Design review of an antibody Fv against DNA gyrase

The target was DNA gyrase from Eubacteriales, possibly a single domain of it.

Target sequence: MSITEETRREGHAAVDKAKRQAMILGCLHGRQMTARQIAYELGFSDLNAVKPRLTELRKAGRVKAVGKQKDPLTGVSVAVYEVVERCWKTVT

Starting Fv: VH: QITLKESGPTLVKPTQTLTLTCTVSGFSVEFRQVHWIRQPPGKALEWLGVIYGNGNKRYNAAFMSRLTITKDNSKNQVVLTMNNMDPVDTATYYCARKDLPSPGFEYWGQGTLVTVSS VL: DIQMTQSPSSLSASVGDRVTITCKASQDISKYLAWYQQKPGKAPKLLIYDATNRATGVPDRFSGSGYGTDFTFTISSLQPEDIATYFCQQGYGTSPTFGQGTKLEIK

Co-folded model of the target and the binder:
Amino acid sequence: MSITEETRREGHAAVDKAKRQAMILGCLHGRQMTARQIAYELGFSDLNAVKPRLTELRKAGRVKAVGKQKDPLTGVSVAVYEVVERCWKTVT
Amino acid sequence: QITLKESGPTLVKPTQTLTLTCTVSGFSVEFRQVHWIRQPPGKALEWLGVIYGNGNKRYNAAFMSRLTITKDNSKNQVVLTMNNMDPVDTATYYCARKDLPSPGFEYWGQGTLVTVSS
Amino acid sequence: DIQMTQSPSSLSASVGDRVTITCKASQDISKYLAWYQQKPGKAPKLLIYDATNRATGVPDRFSGSGYGTDFTFTISSLQPEDIATYFCQQGYGTSPTFGQGTKLEIK
Repeated sequence: MSITEETRREGHAAVDKAKRQAMILGCLHGRQMTARQIAYELGFSDLNAVKPRLTELRKAGRVKAVGKQKDPLTGVSVAVYEVVERCWKTVT
Repeated sequence: QITLKESGPTLVKPTQTLTLTCTVSGFSVEFRQVHWIRQPPGKALEWLGVIYGNGNKRYNAAFMSRLTITKDNSKNQVVLTMNNMDPVDTATYYCARKDLPSPGFEYWGQGTLVTVSS
Repeated sequence: DIQMTQSPSSLSASVGDRVTITCKASQDISKYLAWYQQKPGKAPKLLIYDATNRATGVPDRFSGSGYGTDFTFTISSLQPEDIATYFCQQGYGTSPTFGQGTKLEIK
């Protein structure tokens, strides 16, 4: 693989991550959802399409966990997320 | 306010291809899945398929050989295409949205009756 | 596919009566069942989701119960405007399926 091809792949991966983060934020707008519900709504079959992006968004302060709910597929208690509304100036 | 509205021909001949458009407002089809559901006169509703926010699709197995669902995010439209129409396909066609986390369809278009006859 | 079987197929009752409609799934669907009202010429209206929860704006005379395979929909005191067809829908899998409906008439 050439340096140019490696750089092009890295650029595409960064754009893909940012696009997926934006889709997750758009999906969560005004709603509270688990990772599986986000994946289902957006059409991803693998939770790994969503969970790393949620971790990134949570570390960046863009989403927060607000509760837990039982995953109907696995029976395991999983986090419920929502968008962080950090600016009081936007609440009216 | 969330609305969905089906548009397209109301009469098609057997063997022709049906194309219906669902025009959506109040939410973006880029971030929400949209379903197609039909109801033959006097019969139960039949789920046809879904297009997801990422563009992936899932079809009812009974229709998947002749069914295509596509979308245009910039126009906020979802398009149903069904090939080789037959009189048994006469039905009211709806587009609908699920309201997660609920499994139910909370938002429906008004529906459009498509008649398939010579 | 998960089959949904409703009972009865039609029903006649008087204003003020308690009305009960049942829906049976061919396999365990947990709580993931919805109930709809449909009047002639209109799109279905969601009444109940997750087996027991009323949708926004739905009068409290409408209720649902059940879990797993057996579900019940109840109108506690039938009103004249409740003339419609009622049907269930499972949302457990990715392929939703609908009951055949119960046509409700007022005597």

The site comprised helical stretches around target M23–C27 and Q37–L42, with loops bearing R31, G43 and P72. The heavy chain made most of the starting contacts, while light-chain Y32 rested on target P72. Numbering is sequential along each chain. All structures and binding outcomes were computed, and none was tested experimentally.

Mutant 1. Introducing heavy-chain L100→F was predicted to leave binding about the same. This CDR-H3 leucine lay against target Y40 and E41, whereas phenylalanine met target R31 and M33, apparently an even trade. The start remained the baseline, the best design so far.

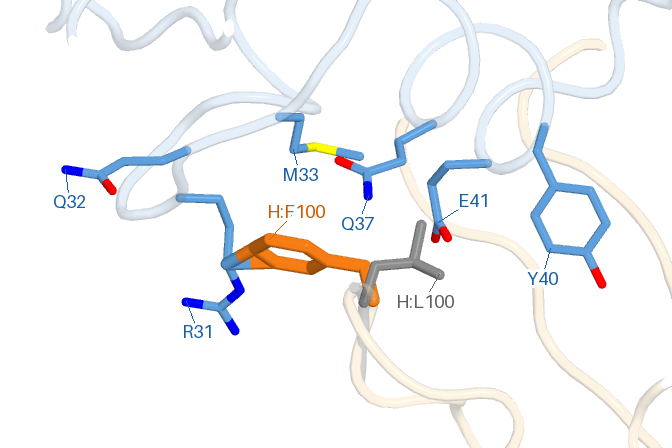
Heavy-chain L100→F, with the old side chain gray, the new one orange, and target residues including R31, M33, Y40 and E41 blue. Only one of the repeated predictions is pictured each time, with dashes for its possible hydrogen bonds; some don't hold up in repeat predictions, and the text doesn't count them.

Mutant 2. What heavy-chain G53→S produced was weaker predicted binding. The CDR-H2 glycine had formed a backbone-to-backbone hydrogen bond with target E41, and the mutant could not be placed reliably. So close an approach may leave no room for a side chain.

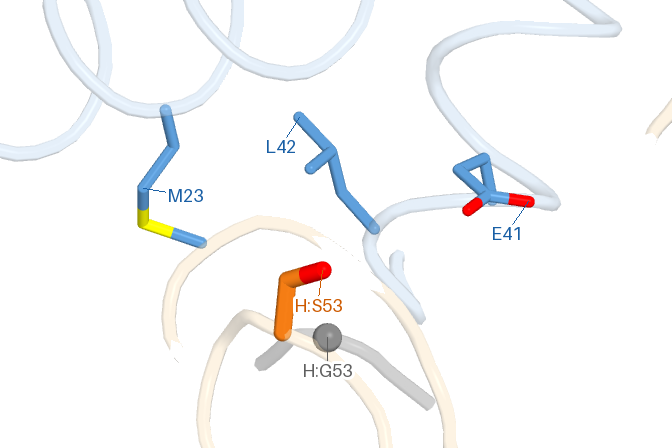
Heavy-chain G53→S near target M23, E41 and L42.

Mutant 3. For the heavy-chain P103→R/E106→K mutant, predicted binding strength grew greatly, and it became the baseline. Neither CDR-H3 position held a steady target contact before or after. Elsewhere, the heavy-chain L100 backbone gained a hydrogen bond to target R31, while heavy-chain R32 and Q33 lost their packing against target R31 and Y40, respectively. These shifts hardly explained so large a gain. Altered loop shape or added positive charge may have helped, but this mutant could not separate the two edits.

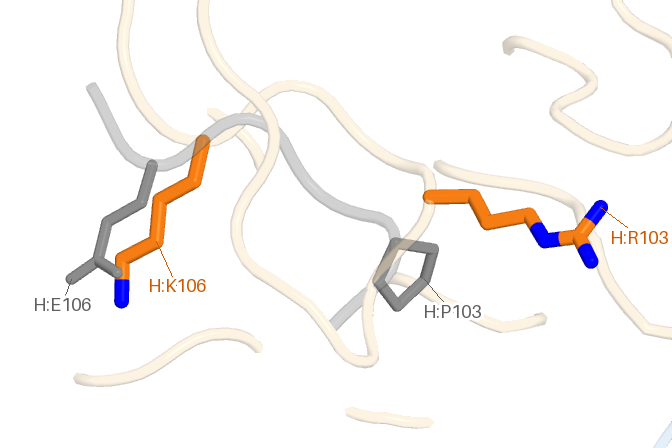
Heavy-chain P103→R/E106→K, with no target residue near enough to draw.

Mutant 4. Introducing heavy-chain N56→I was predicted to lower binding. The CDR-H2 asparagine had hydrogen-bonded to the backbone of target G43, which isoleucine only grazed. A hydrocarbon side chain cannot make that bond, which probably accounted for the loss.

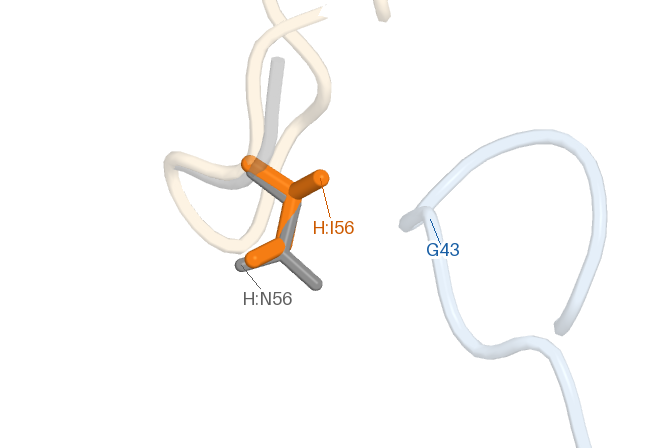
Heavy-chain N56→I beside target G43.

Mutant 5. Heavy-chain P101→S produced much weaker modelled binding. Both residues merely brushed target Q37, but neighbouring heavy-chain L100 lost its packing against target Y40. Proline restricts the backbone, so it may have held CDR-H3 in a useful shape.

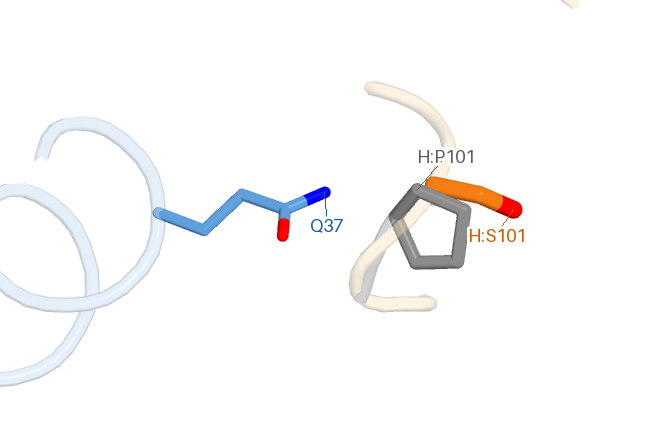
Heavy-chain P101→S beside target Q37.

Mutant 6. For heavy-chain N54→D/D99→Y, computed binding strength shrank sharply. Heavy-chain N54 had hydrogen-bonded to the backbone of target L42 and G43 and nestled against L42–F44, while heavy-chain D99 formed a salt bridge with target R31. The mutant had no dependable pose. Placing an acid near backbone carbonyls or removing the salt bridge could each have been responsible.

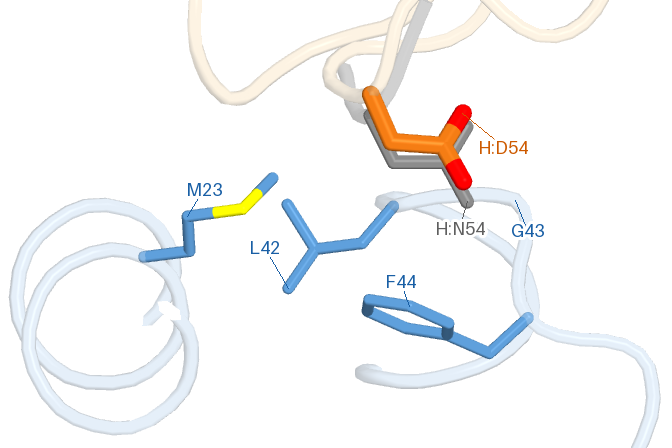
Heavy-chain N54→D, laid onto the earlier design's pose, near target M23, L42, G43 and F44.

Mutant 7. Introducing heavy-chain L100→F into the current baseline left predicted binding essentially intact. Phenylalanine lay against target R31, M33 and Q37, giving up leucine's contacts with target Y40 and E41 and its backbone hydrogen bond to R31. The new packing seemed to offset the losses, but the edit was not kept.

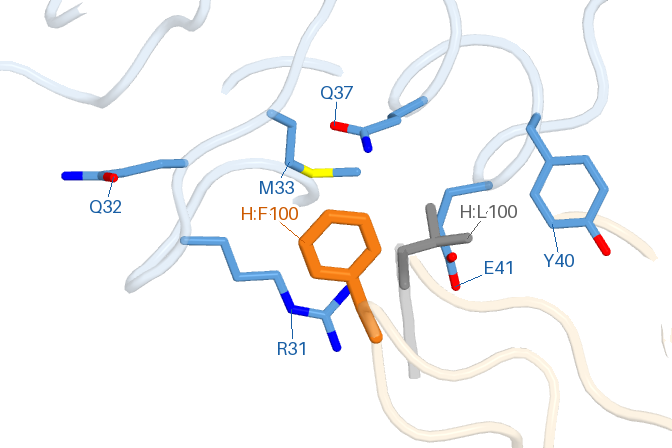
Heavy-chain L100→F among target R31, M33, Q37, Y40 and E41.

Mutant 8. What heavy-chain G55→D produced was largely unaltered predicted binding. Neither residue engaged the target steadily, which may explain why a charge was tolerated here. Heavy-chain Q33 gained packing against target E41 as heavy-chain L100 lost it against target Y40. The baseline stood.

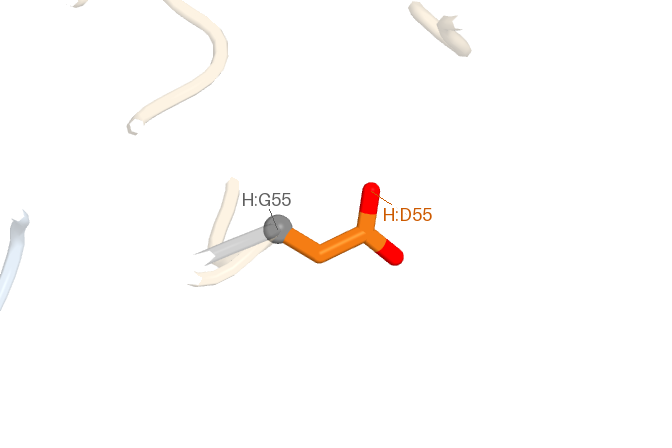
Heavy-chain G55→D, with no target residue near enough to draw.

Mutant 9. For the heavy-chain K98→P mutant, modelled binding strength grew, and the edit joined the baseline. Lysine's hydrogen bond to target Y40 disappeared and proline made no lasting contact, but heavy-chain G53 gained a backbone-to-backbone hydrogen bond with target L42. Stiffening the base of CDR-H3 may have been worth more than the lysine bond.

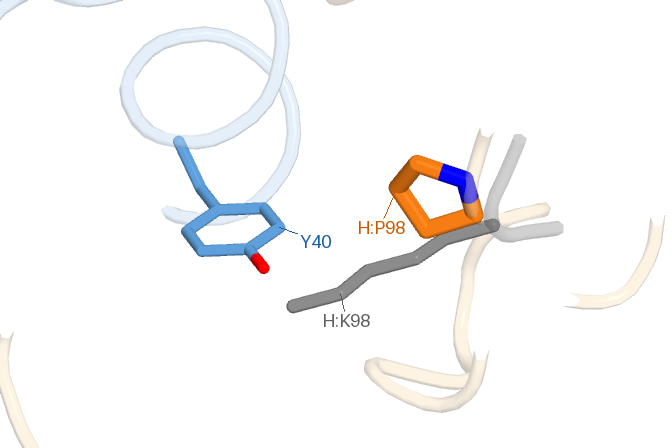
Heavy-chain K98→P near target Y40.

Mutant 10. Introducing heavy-chain R103→P was predicted to lower binding severely. In this baseline the arginine lay against target Y40, a contact proline did not keep. Because heavy-chain K106 stayed in place, the reversion showed that position 103 mattered in itself, perhaps because arginine's long, cationic side chain suits an aromatic ring.

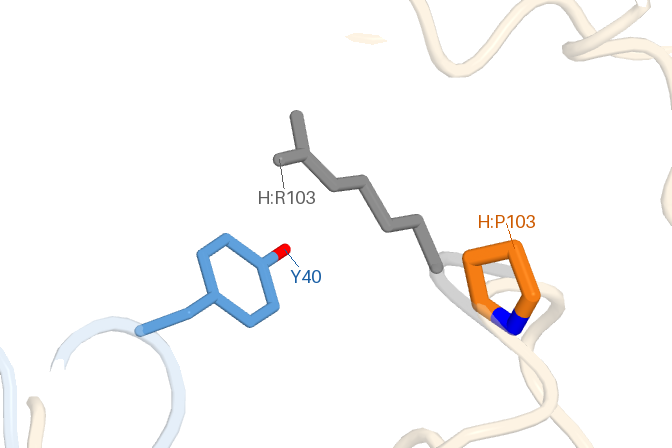
Heavy-chain R103→P near target Y40.

Mutant 11. Heavy-chain L100→F/R103→P produced far weaker computed binding. Phenylalanine met target M33, Q37 and Y40 but lacked leucine's backbone bond to target R31, and position 103 again lost target Y40. The proline alone had already caused a large drop, and phenylalanine did not rescue it.

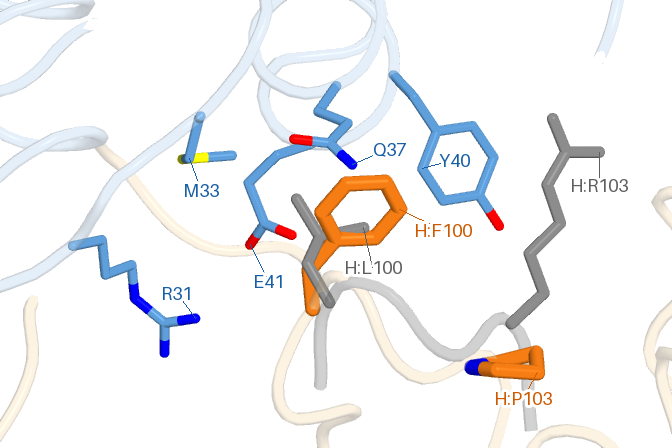
Heavy-chain L100→F/R103→P with target R31, M33, Q37, Y40 and E41.

Mutant 12. For heavy-chain N54→G, predicted binding strength rose, giving a new baseline. Glycine gave up asparagine's bonds and packing around target L42–F44 and only skimmed target K19 and M23. Heavy-chain Q33 gained a hydrogen bond to the target E41 backbone, heavy-chain N56 switched its bond from target G43 to L42, and heavy-chain G53 lost its own to L42. A smaller, more flexible residue may have let CDR-H2 settle more favorably.

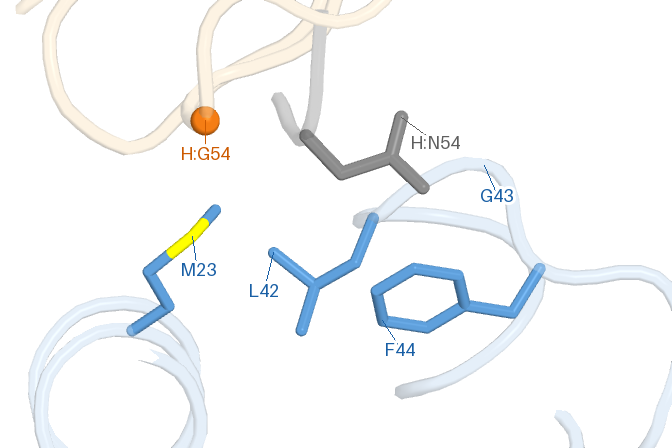
Heavy-chain N54→G near target M23, L42, G43 and F44.

Mutant 13. Introducing heavy-chain R58→H left expected binding about the same, and the edit was not kept. Arginine had only a glancing contact with target G43, so there was probably little to lose. Histidine made no steady contact, although the heavy-chain G54 backbone gained a hydrogen bond to target K19.

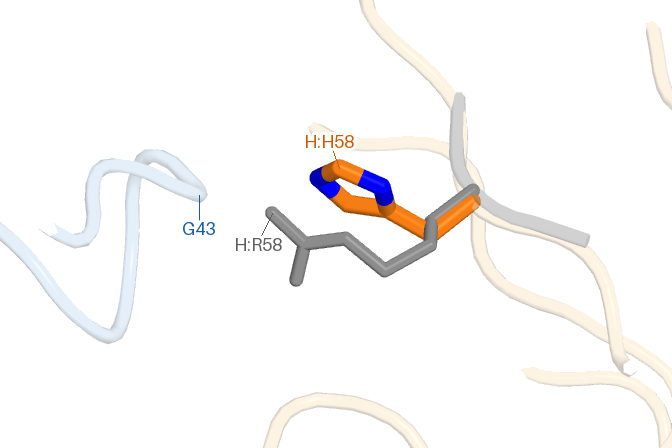
Heavy-chain R58→H near target G43.

Mutant 14. What heavy-chain R103→H produced was much weaker predicted binding. Histidine still lay against target Y40, while heavy-chain N56 lost its bond to the target L42 backbone. Touching the tyrosine was evidently not enough. Arginine's reach or charge probably mattered, since histidine is shorter and mostly neutral.

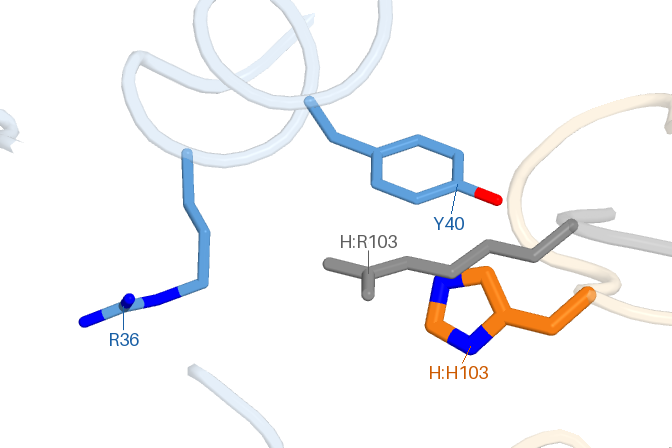
Heavy-chain R103→H near target R36 and Y40.

Mutant 15. For heavy-chain L100→F/R103→P on the updated baseline, modelled binding strength fell steeply. Phenylalanine met only target Q37, in place of R31, Y40 and E41, and proline lost arginine's contact with target Y40. Hydrogen bonds to the target E41–L42 backbone were reshuffled, and light-chain K31 left target P72. The drop matched every other replacement of heavy-chain R103.

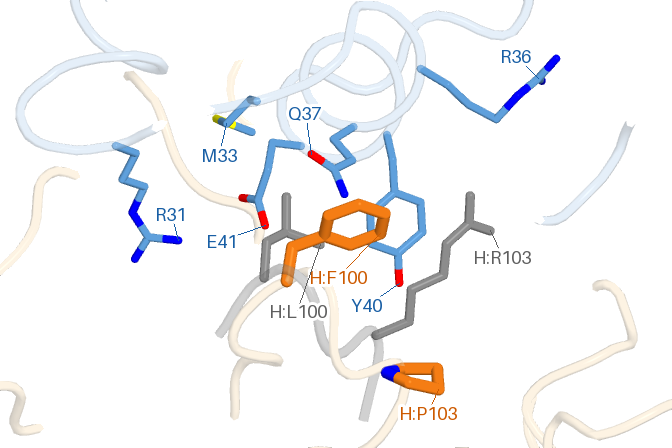
Heavy-chain L100→F/R103→P with target R31, M33, R36, Q37, Y40 and E41.

The best design was mutant 12, carrying heavy-chain N54→G/K98→P/P103→R/E106→K. It was predicted to bind far better than the start, with moderate confidence in its interface.

Final Fv: VH: QITLKESGPTLVKPTQTLTLTCTVSGFSVEFRQVHWIRQPPGKALEWLGVIYGGGNKRYNAAFMSRLTITKDNSKNQVVLTMNNMDPVDTATYYCARPDLPSRGFKYWGQGTLVTVSS VL: DIQMTQSPSSLSASVGDRVTITCKASQDISKYLAWYQQKPGKAPKLLIYDATNRATGVPDRFSGSGYGTDFTFTISSLQPEDIATYFCQQGYGTSPTFGQGTKLEIK

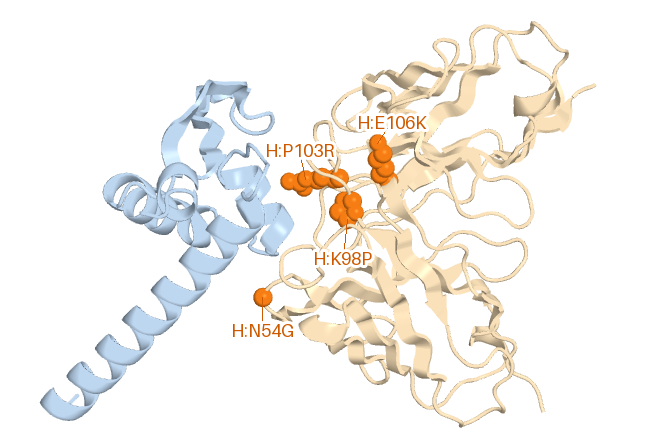
The final complex, with the target pale blue, the binder pale orange, and side chains that differ from the start as orange spheres.

The predictions favored a CDR-H3 that engaged both target R31 and Y40. That meant arginine at heavy-chain 103 and a hydrophobic residue at 100, where leucine and phenylalanine served about equally. Prolines at heavy-chain 98 and 101 were preferred, probably for loop shape. Heavy-chain D99, which paired with target R31, and heavy-chain K106 were retained, but neither was tested alone.

Along the target Y40–G43 backbone, the predictions favored glycines at heavy-chain 53 and 54 and a hydrogen-bonding side chain at 56. Unedited heavy-chain F31, R32, Q33 and Y52 also carried the interface, as did light-chain K31, Y32 and Y67 around target P72 and L73. The predictions argued most strongly against proline or histidine at heavy-chain 103, serine at 101 and the N54→D/D99→Y pair, and also against serine at 53 and isoleucine at 56.